Substitutions in an antibody Fv modelled against a nuclear transport factor 2 family protein

The site considered here sets aliphatic and aromatic side chains among charged and polar ones. A binder must therefore cover nonpolar surface without stripping water from polar groups that it cannot pair. The target is a nuclear transport factor 2 family protein from Morganellaceae, possibly a single domain of it. All structures and binding effects described here are predictions, and none has been measured.

Target sequence: MNQNRSSRDLVSHAHHELFTRRDVGALERYFSPNFIEHSPLVKDGLAGLRELVEVHPELHHETYRVLQDGDLIAIHGRFTGLDDQPLVGFDLYRVADGLIVEHWDGLV

Starting Fv, heavy and light chains: VH: EVQLLESGGGVVQPGGSLRLSCAASGFTVGTRRSNWVRQAPGRGLEWVSAINTDGNKIYYADSVKGRFTISRDNSKNTLYLQMNSLRAEDTAVYYCAKEYVYLPSFIVVKYLEYWGQGTLVTVSS VL: DIVMTQSPLSLPVTPGEPASISCRSSQSLELRYFSPRFDWYLQKPGQSPQLLIYLVSNRASGVPDRFSGSGSGTDFTLKISRVEAEDVGVYYCMQNLKKPATFGQGTRLEIK

Here is the predicted structure of the unmutated complex.
Amino acid sequence: MNQNRSSRDLVSHAHHELFTRRDVGALERYFSPNFIEHSPLVKDGLAGLRELVEVHPELHHETYRVLQDGDLIAIHGRFTGLDDQPLVGFDLYRVADGLIVEHWDGLV
Amino acid sequence: EVQLLESGGGVVQPGGSLRLSCAASGFTVGTRRSNWVRQAPGRGLEWVSAINTDGNKIYYADSVKGRFTISRDNSKNTLYLQMNSLRAEDTAVYYCAKEYVYLPSFIVVKYLEYWGQGTLVTVSS
Amino acid sequence: DIVMTQSPLSLPVTPGEPASISCRSSQSLELRYFSPRFDWYLQKPGQSPQLLIYLVSNRASGVPDRFSGSGSGTDFTLKISRVEAEDVGVYYCMQNLKKPATFGQGTRLEIK
Repeated sequence: MNQNRSSRDLVSHAHHELFTRRDVGALERYFSPNFIEHSPLVKDGLAGLRELVEVHPELHHETYRVLQDGDLIAIHGRFTGLDDQPLVGFDLYRVADGLIVEHWDGLV
Repeated sequence: EVQLLESGGGVVQPGGSLRLSCAASGFTVGTRRSNWVRQAPGRGLEWVSAINTDGNKIYYADSVKGRFTISRDNSKNTLYLQMNSLRAEDTAVYYCAKEYVYLPSFIVVKYLEYWGQGTLVTVSS
Repeated sequence: DIVMTQSPLSLPVTPGEPASISCRSSQSLELRYFSPRFDWYLQKPGQSPQLLIYLVSNRASGVPDRFSGSGSGTDFTLKISRVEAEDVGVYYCMQNLKKPATFGQGTRLEIK
């Protein structure tokens, strides 16, 4: 019953801690060591996320919506500090065994 | 179909003024970052000015700062470049260009996707 | 500002032969885990510039596969495996990592 809500809370907390608190420790706490980033533009998923946070000192994410379909959680929101203008987008995560295991954004 | 059409170019004496317009169709001008890029005769491309989607960030090349003003009228779906104190080195074809921006997996992808046909500004005595 | 330096500035080519254009940036455009924000534009005679390659190596829609981009750090290359008459024009590299965005001087490709 509460598995879906727990996964939603996990992803929401991880996303906030990583992108707004800029706490790269969130990668160790919430992400699987076998995490898969599906974007062909990212060379290494966990290392890429760590670098992203480290090189953007004003990084911030405002969550508009969290949508859930089973073990898939989508976050709709706005990044600031990645670019000189705000960027709105979606991030899709899969949760397994209490950890974030996959990420997609946009459609290919 | 996205289209950009520049107008307002012409011949003007040094020290004169011109106002360039860029009429947009197929998209709303305020939803993308808008740029002016110029090309002097026989020369390469030089970025001139940009205005962000919110209109709250405006940028100028050092060569035009203080003389040129970028603006936007969303009700007319039009971008403007007011050019004052024109110099011979401002002679160029002026293009408006719309930036494409998207955020695949936290990577900012941006490039100048749509360009107008350009309008010629000639500054000569 | 990041200075983009192209070589050669003039490139006469016999149709059917390969062509190569180099672009060097005054600062590294490299991100360790992401593609550099480095693009190629083509301006055909009498036309406005159009996107050719984005993020170093990705062909824009409608660009033939005889065009390829490569490079990293400060050194980038555009290659045309077999030049055709329609490829005539001026090729510009551009970086969009640091403000202001800057272009190379252009390489004029001409049929010999």

Residues are numbered sequentially along each chain, not by an antibody convention. Each variant is made from, and compared with, the parent, meaning the best design up to that point. The first parent is the starting Fv, which the model cannot place reliably on the target.

(1) According to the structural model, tyrosine in place of heavy-chain Arg32 (CDR-H1), together with lysine in place of light-chain Ser35 (CDR-L1), increases binding to the target. Neither new side chain holds a consistent contact, and the starting design offers no dependable complex for comparison. The effect may be indirect, through loop conformation, and cannot be assigned to either substitution. Both are carried forward.

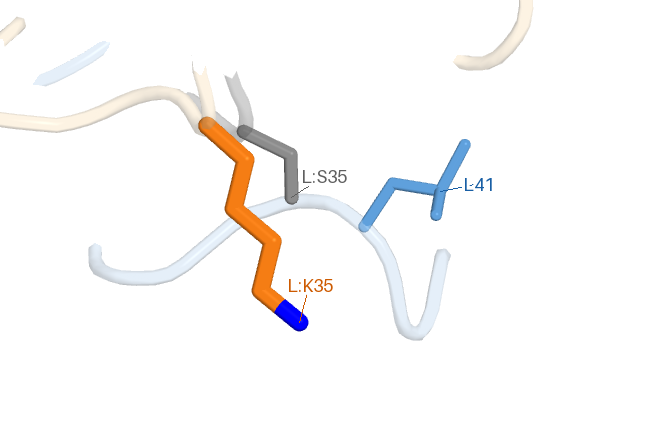
Lysine in place of light-chain Ser35 near target Leu41, with the old side chain gray, the new one orange and target residues blue. Only one of the repeated predictions is pictured each time, with dashes for its possible hydrogen bonds; a bond that most other predictions lack is treated as absent in the text.

(2) Taken on its own, histidine in place of light-chain Lys99 (CDR-L3) appears binding-neutral in the prediction. The lysine only grazes target Asp84, and the histidine makes no lasting contact. So marginal an approach between opposite charges probably contributes little. The parent keeps its lysine.

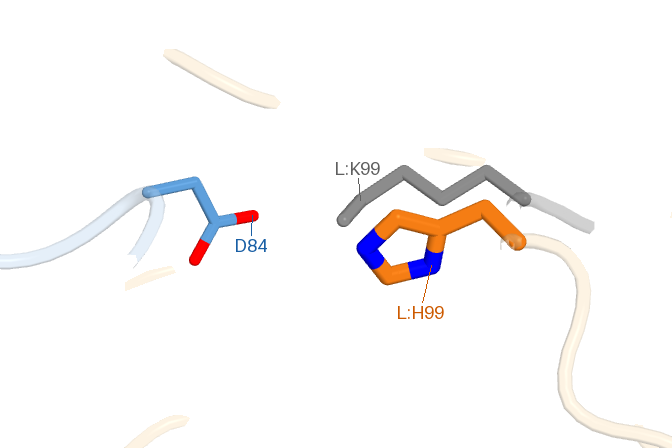
Histidine in place of light-chain Lys99, shown with target Asp84.

(3) The predicted binding verdict for arginine in place of light-chain Lys35 is an improvement. Whereas the lysine has no persistent partner, the arginine brushes target Pro40 and Leu41. Its longer side chain and flat guanidinium group may reach this loop more readily while retaining the positive charge, although such light contact is only a partial explanation. This variant becomes the parent.

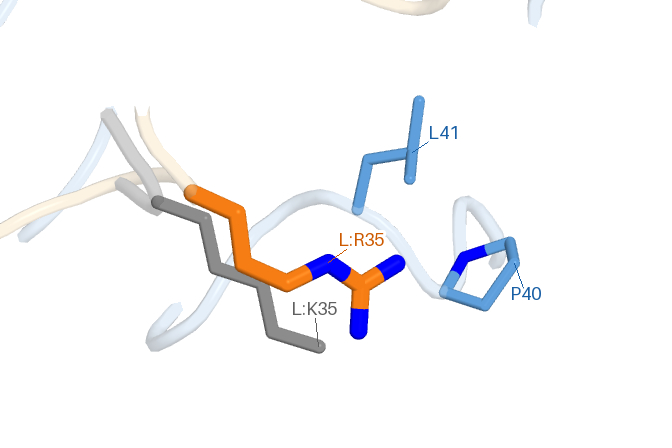
Arginine in place of light-chain Lys35, shown with target Pro40 and Leu41.

(4) Valine in place of light-chain Arg35 is expected to weaken the complex. The light contact shifts from target Pro40 and Leu41 to Leu41 and Lys43. Elsewhere, heavy-chain Pro104, heavy-chain Ser105 and light-chain Phe34 gain packing against target Leu107, Asp105 and Glu51, respectively. Two hydrogen bonds disappear, from heavy-chain Glu99 to target Gln85 and from heavy-chain Ser105 to target Glu37. A short, branched, uncharged residue may alter how the loops settle on the site. Arginine is retained.

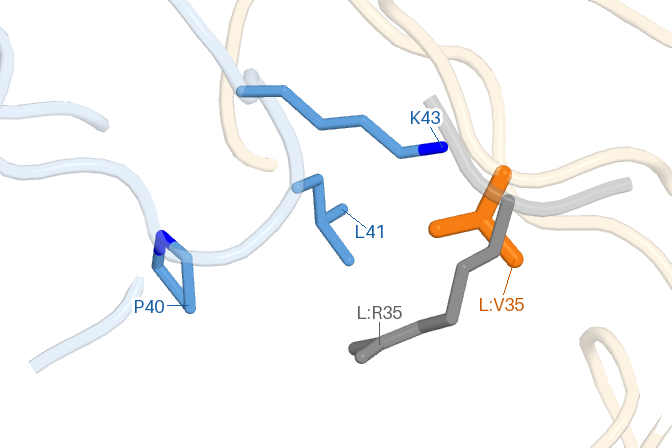
Valine in place of light-chain Arg35, shown with target Pro40, Leu41 and Lys43.

(5) Threonine in place of heavy-chain Val108 (CDR-H3) makes predicted binding much weaker. The valine rests against target Leu82, Asp83 and Leu87, whereas the threonine variant has no reliable docked position. The two residues are nearly the same shape, with a hydroxyl replacing one methyl group. The likely cost is thus a polar group placed against two leucines, which cannot replace its hydrogen bonds to water. Valine stays.

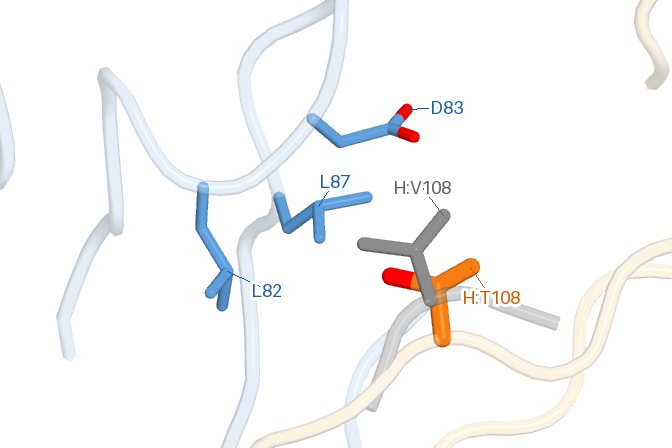
Threonine in place of heavy-chain Val108, shown with target Leu82, Asp83 and Leu87.

(6) According to the model, glutamine in place of heavy-chain Pro104 (CDR-H3) greatly increases binding. The proline lies against target Leu41 and Asp105. Glutamine preserves both contacts, extends to target Leu107 and forms a hydrogen bond to target Asp105. It plausibly suits this mixed surface because its methylene groups can meet the leucines while its amide pairs with the carboxylate.

Heavy-chain Thr53 also gains a hydrogen bond to target Gln85, and heavy-chain Ile107 loses contact with target Val42. The two hydrogen bonds lost in variant 4 are lost here too, so neither seems essential. The glutamine is carried forward.

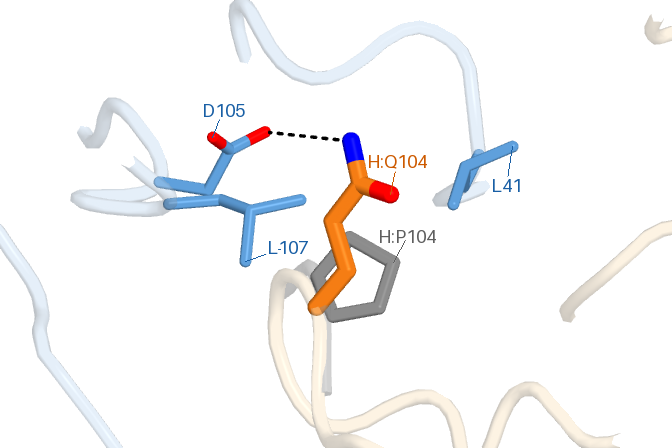
Glutamine in place of heavy-chain Pro104, shown with target Leu41, Asp105 and Leu107.

(7) Taken together, tyrosine in place of light-chain Phe34 (CDR-L1) and phenylalanine in place of light-chain Ser57 (CDR-L2) appear binding-neutral in the model. The tyrosine skims target Leu41 and Lys43, as its predecessor does, and also Leu52. The new phenylalanine just reaches target Pro40, where the serine has no regular contact. Heavy-chain Ile107 regains target Val42 and light-chain Arg35 settles against target Lys43, but heavy-chain Gln104 loses target Leu107. These peripheral changes may be small or may cancel. Neither substitution is kept.

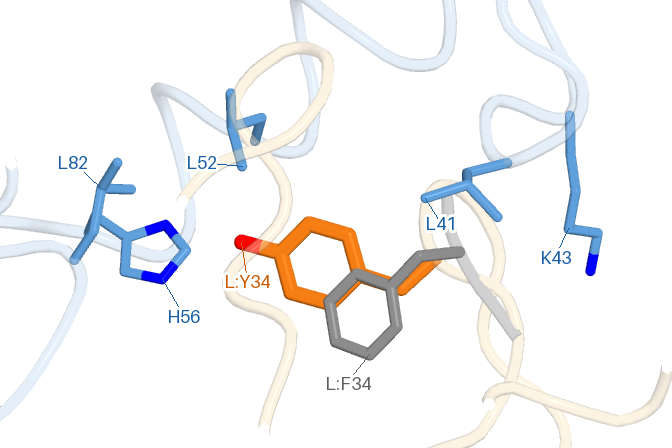
Tyrosine in place of light-chain Phe34, shown with target Leu41, Lys43, Leu52, His56 and Leu82.

(8) For proline in place of heavy-chain Val108, combined with valine in place of light-chain Arg32 (CDR-L1), the predicted verdict is much worse binding. Proline meets the same target residues as the valine it replaces: Leu82, Asp83 and Leu87. On the light chain, the arginine's packing against target Glu51 gives way to glancing contacts with Lys43 and Glu51. Heavy-chain Tyr102 and Gln104 both lose target Leu107. Proline may distort CDR-H3, or the missing positive charge beside target Glu51 may matter, and the pair does not distinguish these possibilities. The parent is unchanged.

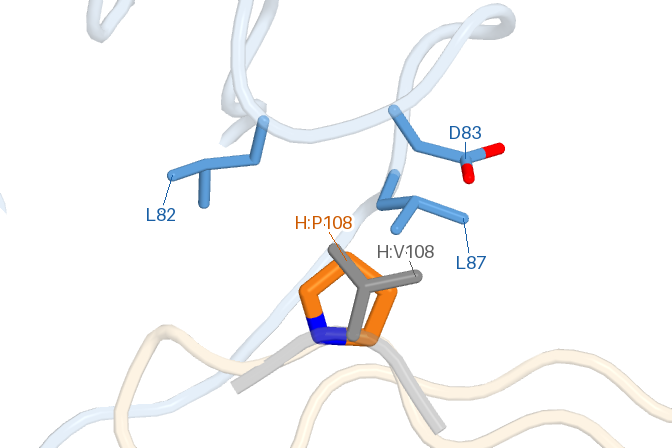
Proline in place of heavy-chain Val108, shown with target Leu82, Asp83 and Leu87.

(9) Asparagine in place of heavy-chain Ser105 (CDR-H3) is expected to weaken the complex severely. The serine hydrogen-bonds to target Ser39 and Asp105 and sits against the latter. Asparagine instead bonds to target Glu37, engages target Asp105 through hydrogen bonds involving backbone atoms, and presses against target Glu37, Ser39, His103 and Asp105. Heavy-chain Thr53, heavy-chain Ile107 and light-chain Phe34 gain packing, while heavy-chain Val101 loses target Leu87. The additional contacts do not help, which suggests that the larger amide disturbs a close fit made by the small hydroxyl. Serine is retained.

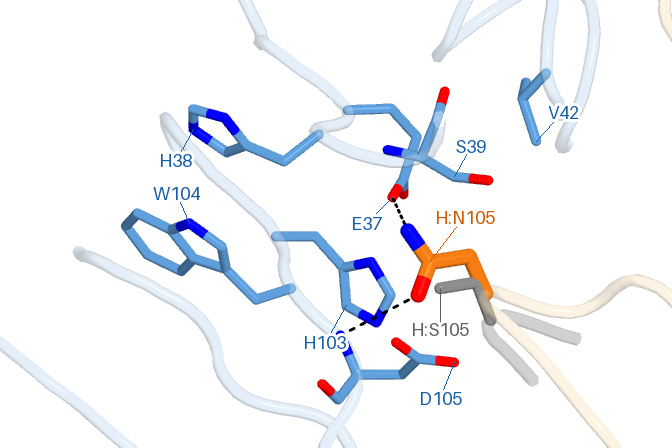
Asparagine in place of heavy-chain Ser105, shown with target Glu37, His38, Ser39, Val42, His103, Trp104 and Asp105.

(10) Tyrosine in place of light-chain Leu31 (CDR-L1) makes no appreciable difference to computed binding. Both residues hydrogen-bond to target Lys43 through their backbone, an interaction that needs no particular side chain. The ring adds contact with target Glu51, light-chain Arg32 gains backbone hydrogen bonds to target Asp44 and Glu51, and heavy-chain Ile107 meets target Val42. Heavy-chain Tyr102 loses target Leu107, which may offset these gains. Leucine stays.

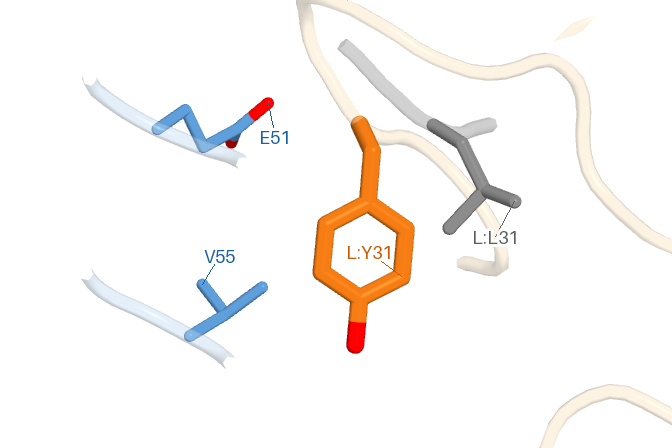
Tyrosine in place of light-chain Leu31, shown with target Glu51 and Val55.

(11) According to the structural model, tyrosine in place of heavy-chain Ser105 sharply decreases binding. The serine's hydrogen bonds to target Ser39 and Asp105 have no identifiable replacement, since the variant cannot be placed with confidence. Tyrosine also carries a hydroxyl, but at the far end of a bulky ring. Together with the asparagine result, this points to limited room at the position. The substitution is discarded.

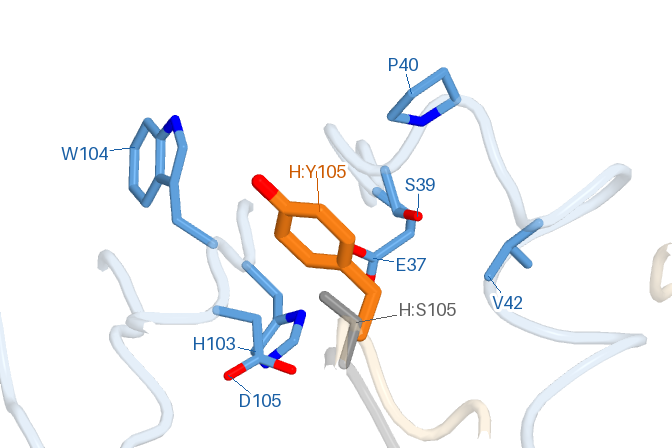
Tyrosine in place of heavy-chain Ser105, shown with target Glu37, Ser39, Pro40, Val42, His103, Trp104 and Asp105.

(12) Taken on its own, leucine in place of heavy-chain Phe106 (CDR-H3) appears to disfavor predicted binding strongly. The phenyl ring nestles among target Phe19, Leu49, Leu52, Phe79, Asp91 and His103, and with leucine the model finds no dependable binding mode. Hydrophobicity alone seems insufficient, presumably because the smaller, nonplanar side chain underfills this pocket and loses its aromatic interactions. Phenylalanine is retained.

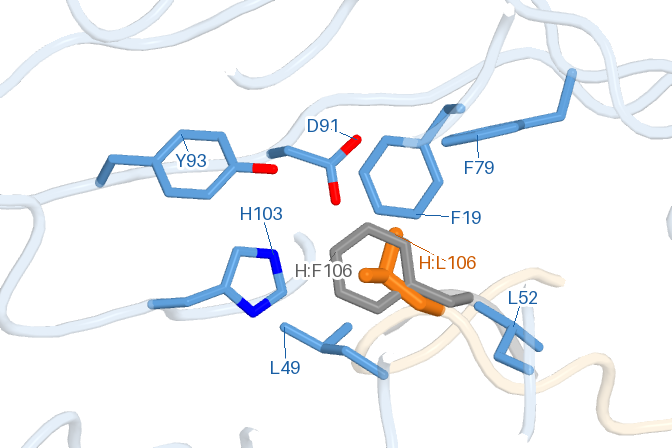
Leucine in place of heavy-chain Phe106, shown with target Phe19, Leu49, Leu52, Phe79, Asp91, Tyr93 and His103.

(13) With leucine in place of heavy-chain Gln104, the computed verdict is far poorer binding. Leucine keeps the packing against target Leu41, Asp105 and Leu107, and heavy-chain Ile107 gains target Val42, but the hydrogen bond to target Asp105 is gone. Neither leucine nor proline can offer a side-chain donor, and both fare much worse than glutamine. This supports the inference that the carboxylate needs a polar partner when it is covered. Glutamine stays.

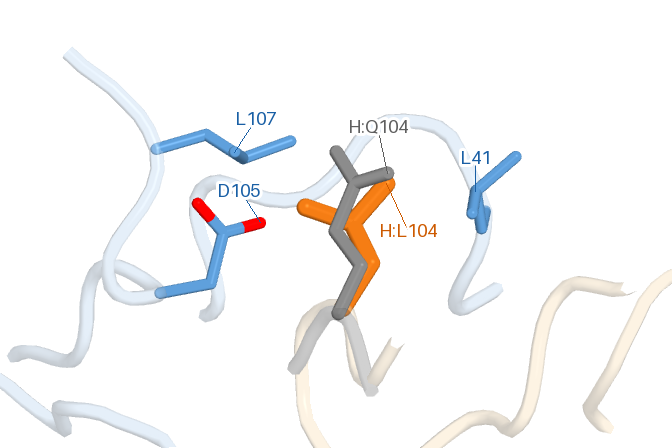
Leucine in place of heavy-chain Gln104, shown with target Leu41, Asp105 and Leu107.

(14) Arginine in place of heavy-chain Asn52 (CDR-H2), together with leucine in place of light-chain Tyr33 (CDR-L1), is expected to weaken the complex greatly. Arginine preserves the hydrogen bond to the backbone of target Asp84 and adds packing and a salt bridge with that residue. Leucine keeps the main-chain hydrogen bond with target Lys43 and the contacts with target Gly48 and Leu52, but exchanges Val55 for Glu51. Heavy-chain Ile107 gains target Val42. The smaller leucine may cover the target helix less well, or the arginine may crowd a spot already served by other residues; neither effect is isolated. Both substitutions are discarded.

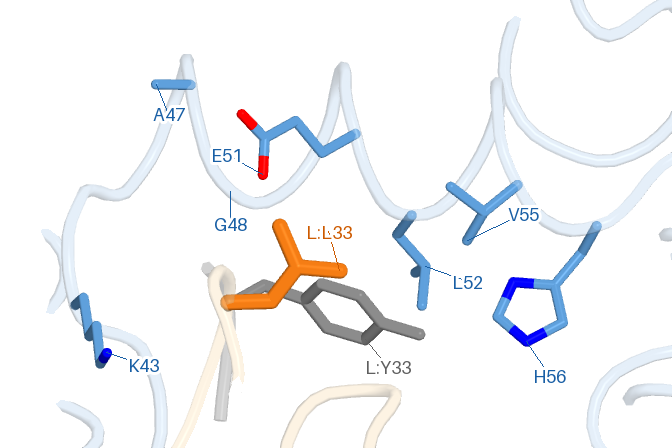
Leucine in place of light-chain Tyr33, shown with target Lys43, Ala47, Gly48, Glu51, Leu52, Val55 and His56.

The best design overall is variant 6, which differs from the start by heavy-chain Tyr32, heavy-chain Gln104 and light-chain Arg35. Its predicted binding is far better than that of the starting Fv, and its interface is modelled with moderate confidence.

Final sequences: VH: EVQLLESGGGVVQPGGSLRLSCAASGFTVGTYRSNWVRQAPGRGLEWVSAINTDGNKIYYADSVKGRFTISRDNSKNTLYLQMNSLRAEDTAVYYCAKEYVYLQSFIVVKYLEYWGQGTLVTVSS VL: DIVMTQSPLSLPVTPGEPASISCRSSQSLELRYFRPRFDWYLQKPGQSPQLLIYLVSNRASGVPDRFSGSGSGTDFTLKISRVEAEDVGVYYCMQNLKKPATFGQGTRLEIK

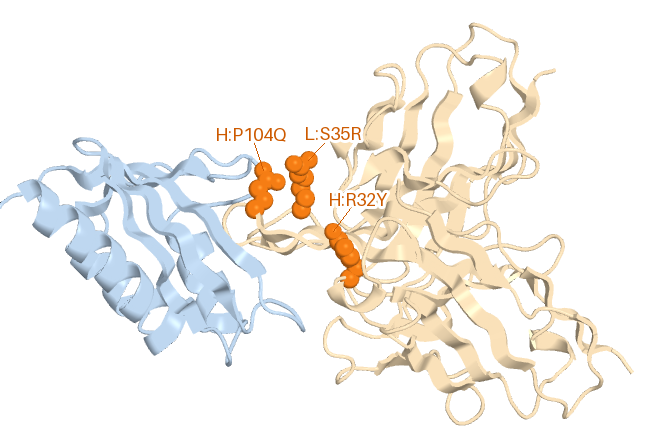
The final complex, with the target pale blue, the binder pale orange and the side chains that differ from the start as orange spheres.

Against this target, the predictions favor a closely fitted CDR-H3. Heavy-chain position 106 calls for an aromatic ring in the pocket around target Phe19, Leu49, Leu52 and Phe79. Heavy-chain position 108 prefers nonpolar valine against target Leu82 and Leu87, a patch that heavy-chain Val101 and Leu103 help to cover. Target Asp105 is best met by glutamine at heavy-chain position 104 and a small serine at heavy-chain position 105, which also bonds to target Ser39.

Around this core, the model pairs heavy-chain Arg33 with target Asp84, heavy-chain Lys110 with target Asp83 and light-chain Glu30 with target Lys43, though these salt bridges are untested by substitution. Light-chain Tyr33 covers the helix at target Gly48, Leu52 and Val55, and arginine is the preferred residue at light-chain position 35. The predictions argue against leucine at heavy-chain position 106, a hydroxyl at 108, added bulk at 105 and a purely nonpolar side chain at 104, and they show no net reward for the extra aromatic contacts tried at the periphery.